The site on bacterial L-rhamnose mutarotase poses a mixed chemical problem. Its strands present aromatic and aliphatic side chains, while the adjoining loops are rich in charge, so a binder has to cover a greasy surface without stranding the polar groups around it.

Target sequence: MKSMSPVGSVLKLRPNCYEEYKRRHDGLWPELADLMRENGINMVIYRFEDFIFCYGTAPSDEMWERVNRHSISQRWNEYMKDVLETDKEGKLIVHRLNQAFCFGDFP

The starting minibinder has 67 residues: GLTLREQLKQLMDRAWRKSADVRQAGDEAGEDEFLALLAEYVAIYGNPDTSDAELEEQIRKTEAFVA

Folding the sequences together gives this model.
Amino acid sequence: MKSMSPVGSVLKLRPNCYEEYKRRHDGLWPELADLMRENGINMVIYRFEDFIFCYGTAPSDEMWERVNRHSISQRWNEYMKDVLETDKEGKLIVHRLNQAFCFGDFP
Amino acid sequence: GLTLREQLKQLMDRAWRKSADVRQAGDEAGEDEFLALLAEYVAIYGNPDTSDAELEEQIRKTEAFVA
């Protein structure tokens, strides 16, 4: 029954925005936290210079889609646009990462 | 002037911006090329003993991507 949908991604901070980025995550909106918890989301984020590397898991792609389409997630993404780089259309720039190796209980 | 590491960092900023255009265009091979440059960049910065020759080679590779 174990079905997991891992996602690795990288984003880039705007200049001098890491401390604000961290402050916002340390104060993660309770409604967003509840949404993620209700959908079985796990997430860890690491920083290297201005690059932000995220690894997350959900029980399925459907759970990711429900979270990602939810209005609170969309509002969070809008909120984060002044600390994360956006493309010419004003969308957050995100690259999916290839999984090179998996050991243990992580998918 | 800029050190080689500072030059490479500025190039990676430019590479990041081009990678957004590459992804928006649906160019999967170009996106994979960018991610390989990023992985190499992280490895170089994780090694404080990286030689000038290695830095210059990475600069040349990154310049080719952003050109």

All structures and changes in binding described here come from computational prediction, and none has been measured at the bench.

In the starting model, binder helix 1 runs past target K12 and the loop from E85 to H95. Helix 2 also meets H95, then crosses the target's F48, F51 and F53. Every replacement is in the binder and is made on the best design so far.

## Design 1: positions 20 and 34

A20->G + F34->W is strongly disfavored by the calculation. Originally A20 rests on target I93 and F34 on target H95; afterwards the binder cannot be placed reliably. Glycine may loosen the helix, or the indole may be too large, but the pair cannot be separated here.

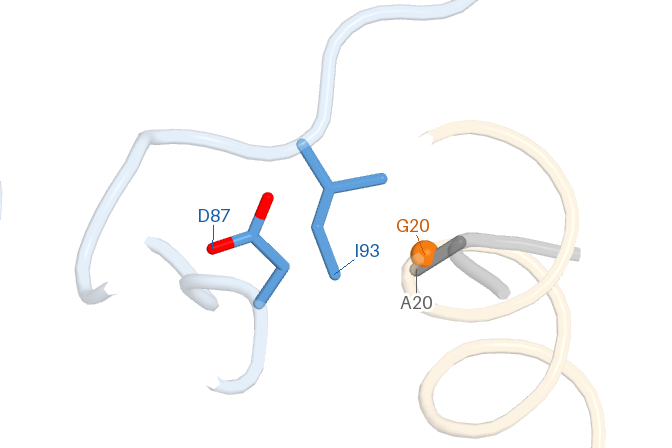
A20->G near target D87 and I93, with the old side chain gray, the new one orange and target residues blue. Dashes in these pictures mark polar contacts in a single prediction; the description keeps to bonds found in a majority of the models.

## Design 2: position 20

With A20->V alone, predicted affinity decreases sharply. No dependable docking remains. The likely reading is that a branched side chain fits poorly where alanine's methyl meets target I93.

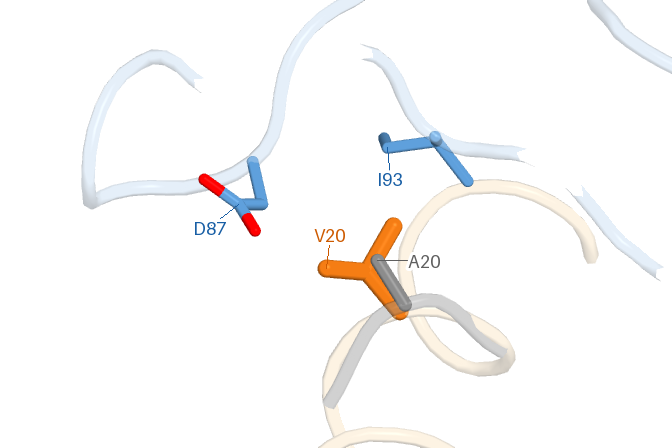
A20->V beside target D87 and I93.

## Design 3: positions 23 and 38

R23->Y + L38->F greatly reduces predicted binding. R23 had leaned on target H95, and L38 on target V10, F51 and F53, but the arrangement is now uncertain. Either rigid ring could be hard to accommodate.

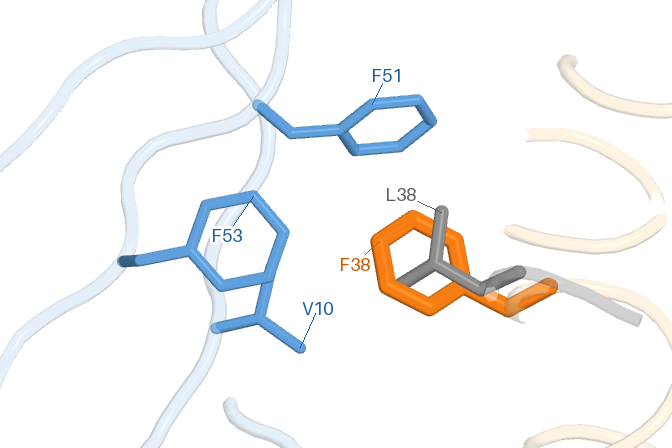
L38->F among target V10, F51 and F53.

## Design 4: position 41

Y41->Q is predicted to destabilize the complex severely. The tyrosine lies against target F48, E49 and F51 and hydrogen-bonds to E49; with glutamine, the model finds no convincing placement. An amide can still hydrogen-bond, so the ring's surface and reach are probably what is missed.

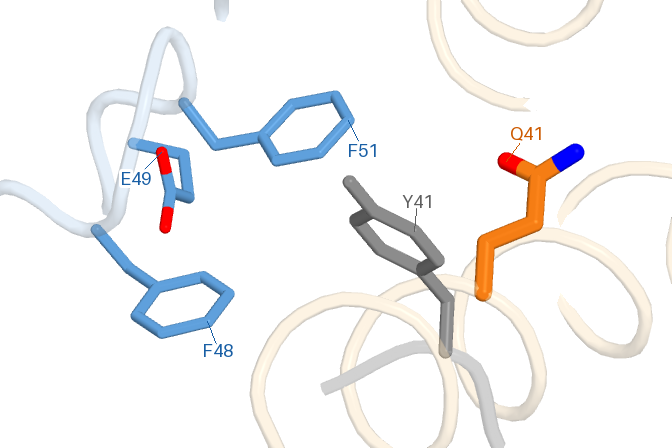
Y41->Q with target F48, E49 and F51.

## Design 5: position 45

Y45->F leaves predicted binding essentially unchanged. Both rings contact target F48, which suggests that the hydroxyl adds little. The replacement is not kept.

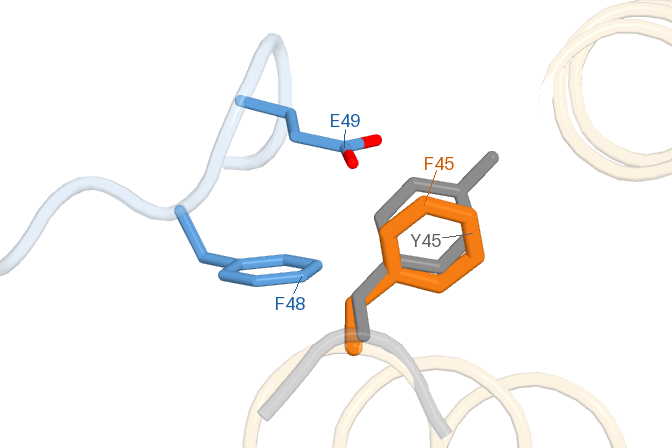
Y45->F next to target F48 and E49.

## Design 6: positions 31, 38 and 41

Under E31->A + L38->M + Y41->K, the modelled interface deteriorates badly, leaving no trustworthy geometry. Alanine cannot make E31's hydrogen bond to target H95, methionine reshapes the contact with the strands, and lysine puts a charge where a ring met target F51. Any of these could contribute.

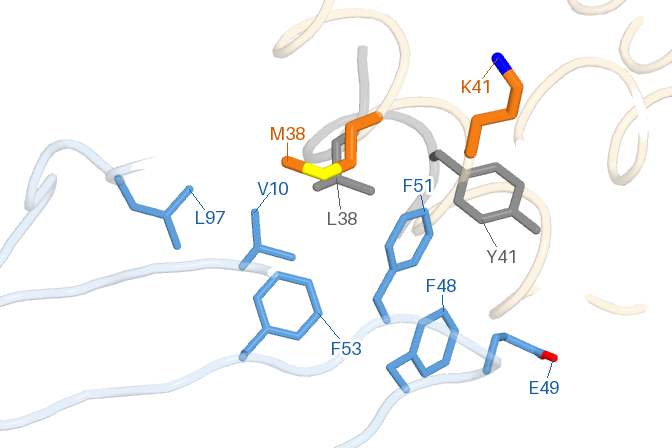
L38->M + Y41->K facing target V10, F48, E49, F51 and F53.

## Design 7: positions 38 and 45

L38->H + Y45->A causes a large decrease in predicted affinity. H38 still meets target V10, F51 and F53, and A45 still reaches target F48. Elsewhere, binder Y41 loses target F48 and binder Q24 gains target D87. The cost may lie in a polar imidazole among hydrocarbons, or in thinner coverage of F48: keeping the same neighbors does not guarantee suitable chemistry.

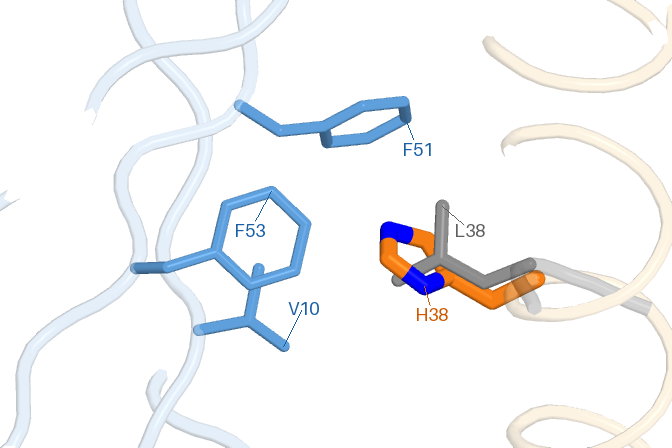
L38->H against target V10, F51 and F53.

## Design 8: positions 16 and 45

The calculation heavily disfavors W16->N + Y45->N and settles on no clear complex. W16 had spanned target V10, L11, K12, F51, E85, I93 and H95, linking strands and loop. Asparagine is too small for that job, although losing the ring at target F48 may also matter.

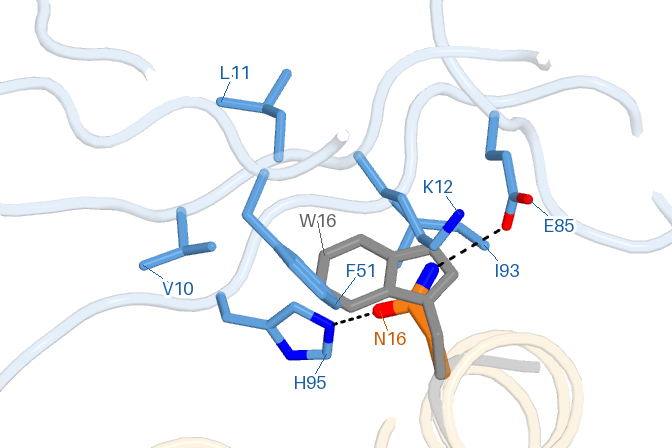
W16->N surrounded by target V10, L11, K12, F51, E85, I93 and H95.

## Design 9: position 21

After D21->Y, predicted binding is much reduced. Aspartate forms a salt bridge with target K88, whereas tyrosine merely lies against it. The charge pairing appears to be worth more than added surface.

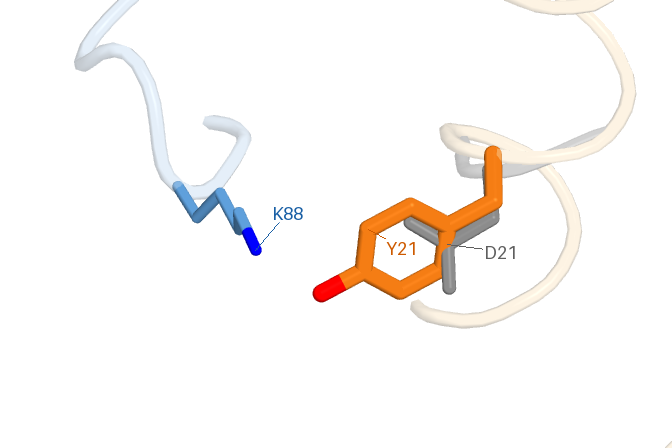
D21->Y opposite target K88.

## Design 10: position 23

R23->K improves predicted binding. Lysine keeps arginine's contact with target H95 and adds a hydrogen bond to the backbone of target V94. Its compact ammonium group presumably reaches the carbonyl more easily than a broad guanidinium does. This becomes the best design so far, and K23 is carried forward.

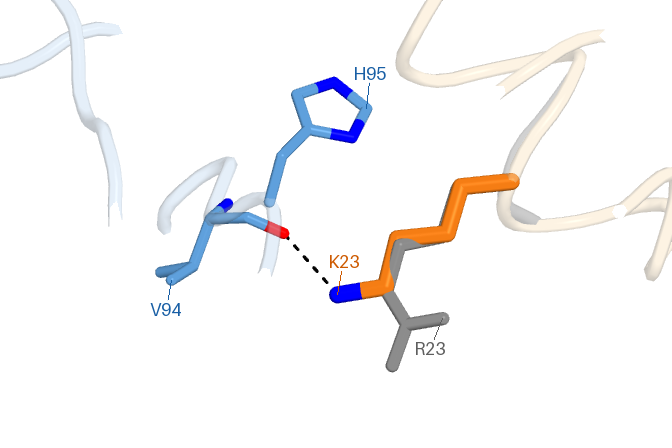
R23->K alongside target V94 and H95.

## Design 11: positions 19 and 42

S19->Q + V42->W is predicted to destabilize the complex greatly. S19 had hydrogen-bonded to target H95 and V42 had touched target F48; now the binder's position is unresolved. Both new side chains are larger, so crowding at either is plausible.

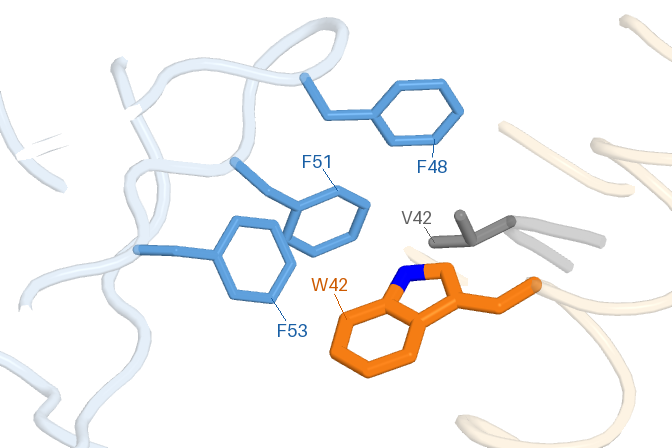
V42->W near target F48, F51 and F53.

## Design 12: positions 31 and 42

Predicted affinity decreases steeply with E31->S + V42->F, and no credible docking emerges. Serine may be too short to replace glutamate's hydrogen bond to target H95, and phenylalanine may overfill valine's place beside target F48.

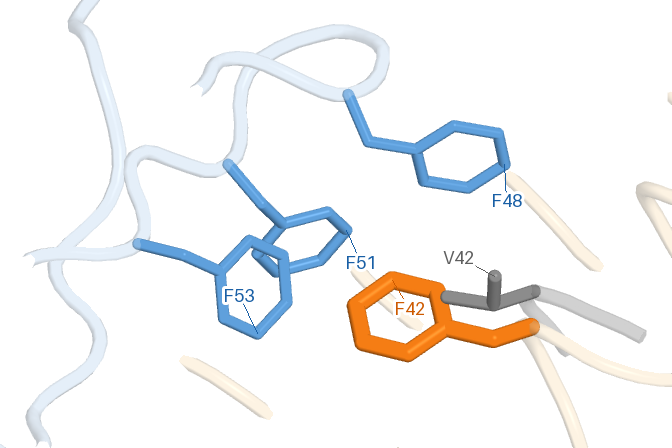
V42->F with target F48, F51 and F53.

## Design 13: positions 23 and 29

K23->N + A29->K makes the modelled interface deteriorate markedly. Asparagine only grazes target V94 and H95, and the backbone hydrogen bond disappears. Position 29 has no lasting target contact either way, so shortening residue 23 is the likelier cause, though an indirect effect of K29 is possible.

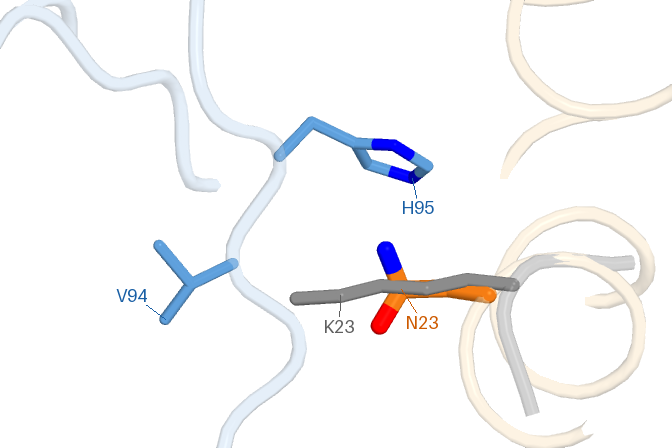
K23->N beside target V94 and H95.

## Design 14: positions 45 and 46

Y45->F + G46->A is favored by the calculation. Y45, which in this background touches target F48 and E49, gives way to a ring contacting only F48, and the new methyl at 46 just brushes F48. Since Y45->F was neutral earlier, alanine may be helping, perhaps by steadying helix 2, but it is not tested alone. Both replacements join K23 in the best design so far.

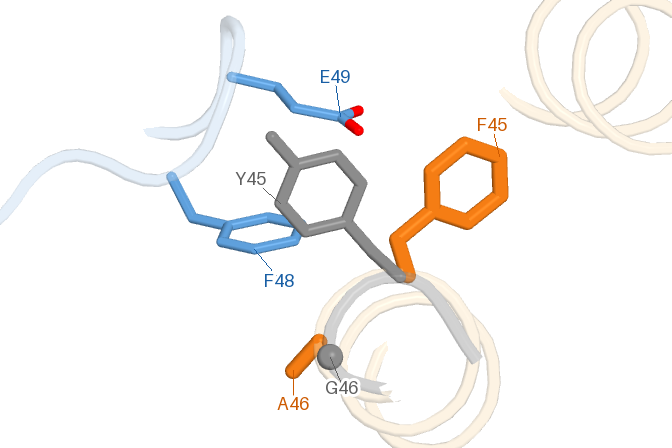
Y45->F + G46->A near target F48 and E49.

## Design 15: positions 24, 25 and 45

With Q24->R + A25->Q + F45->M, predicted affinity increases. Residue 24 trades a hydrogen bond to target E89 for a salt bridge with target D87, and lies against target K88 despite their like charges. Q25 makes no persistent contact. M45 stays on target F48, and binder A46 now settles against that ring too. The gain could come from either region, and all three replacements are carried forward.

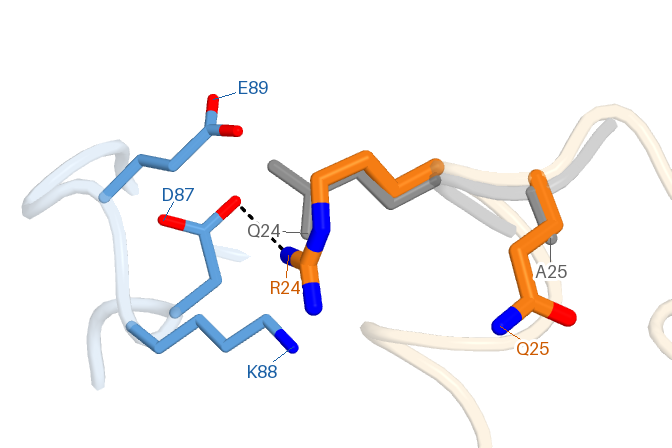
Q24->R + A25->Q with target D87, K88 and E89.

## Design 16: positions 20, 24 and 63

A20->G + R24->L + E63->R leaves predicted binding about the same. G20 only skims target D87, I93 and H95, L24 gives up the salt bridge while contacting target K88 and E89, and R63 on helix 3 has no regular target partner. Binder D21 gains packing against K88, while binder L38 loses target F53. Gains and losses may cancel, and nothing is kept. Glycine's tolerance here casts suspicion on F34->W in design 1, although the backgrounds differ.

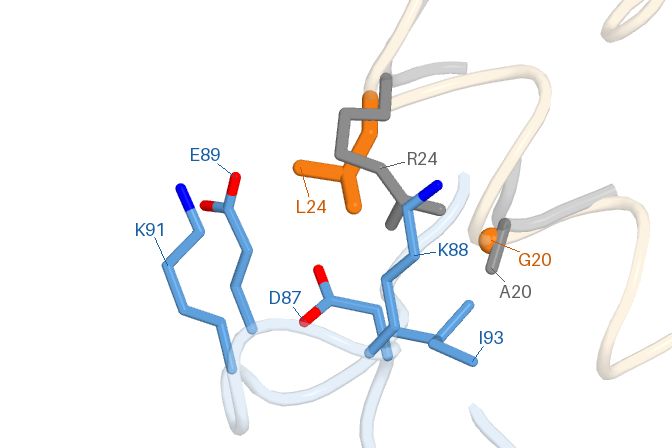
A20->G + R24->L near target D87, K88, E89, K91 and I93.

## Design 17: positions 9 and 16

K9->Y + W16->L drastically reduces predicted binding, and the binder has no well-defined placement. Tyrosine cannot reproduce K9's salt bridge with target D50, and leucine offers far less surface than the indole. Either loss might be enough.

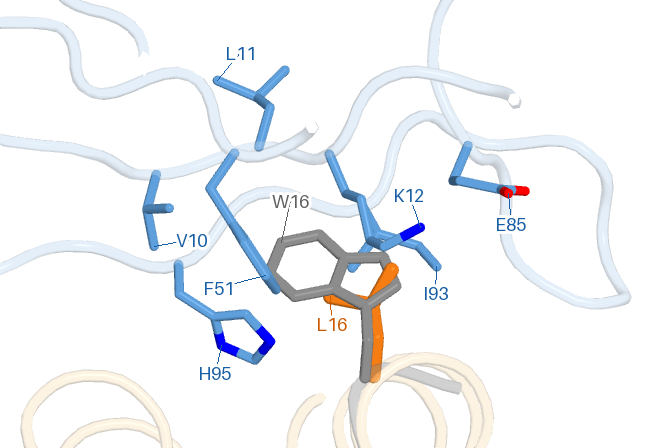
W16->L amid target V10, L11, K12, F51, E85, I93 and H95.

## Design 18: positions 19 and 20

S19->Y + A20->T is strongly disfavored by the calculation, with no reliable complex to inspect. The original small residues sit against target H95 and I93 respectively. As in designs 2 and 11, extra bulk may keep helix 1 from approaching the loop.

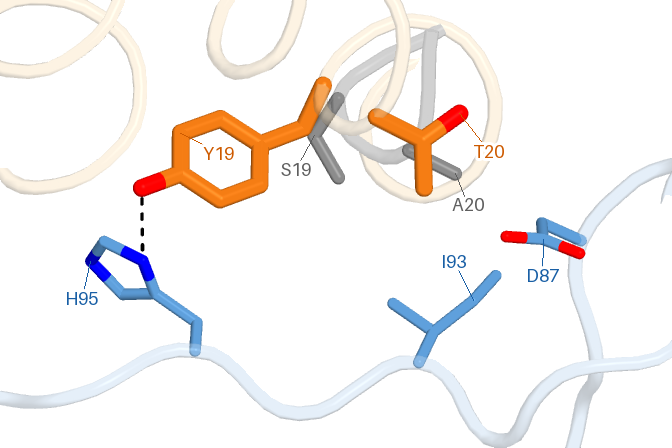
S19->Y + A20->T beside target D87, I93 and H95.

## What the target asks of a binder

The best design overall is design 15, which carries R23->K + Q24->R + A25->Q + Y45->M + G46->A. Its interface is modelled with confidence, and its predicted binding is greatly improved over the start.

Final sequence: GLTLREQLKQLMDRAWRKSADVKRQGDEAGEDEFLALLAEYVAIMANPDTSDAELEEQIRKTEAFVA

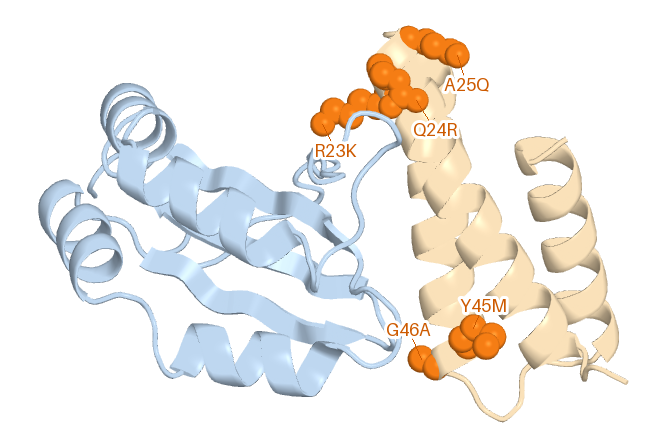
The whole final complex, with the target pale blue, the binder pale orange and side chains that differ from the start as orange spheres.

Over the strands, the predictions favor a fitted hydrophobic face: binder W16 reaching from target V10 and F51 to the loop, L38 on target V10, F51 and F53, and Y41 covering F51 while hydrogen-bonding to target E49. Target F48 is met by binder V42, M45 and A46, with tyrosine and phenylalanine also accommodated at 45.

Along the loop, they favor small binder residues at 19 and 20, hydrogen bonds from S19 and E31 to target H95, and lysine at 23 to reach the target V94 backbone. Binder F34 and L35 complete the packing around H95. At the rim, binder K9, D13, D21 and R24 pair with target D50, K12, K88 and D87 respectively. Of these, only D21 is probed alone, and R24 appears replaceable.

The calculations argue against branching at 20, trading the acid at 21 for a ring, and trading the ring at 41 for an amide. They also caution against shrinking 16, 23 or 31, enlarging 19, 34 or 42, and replacing leucine at 38, though that evidence comes only from combined replacements.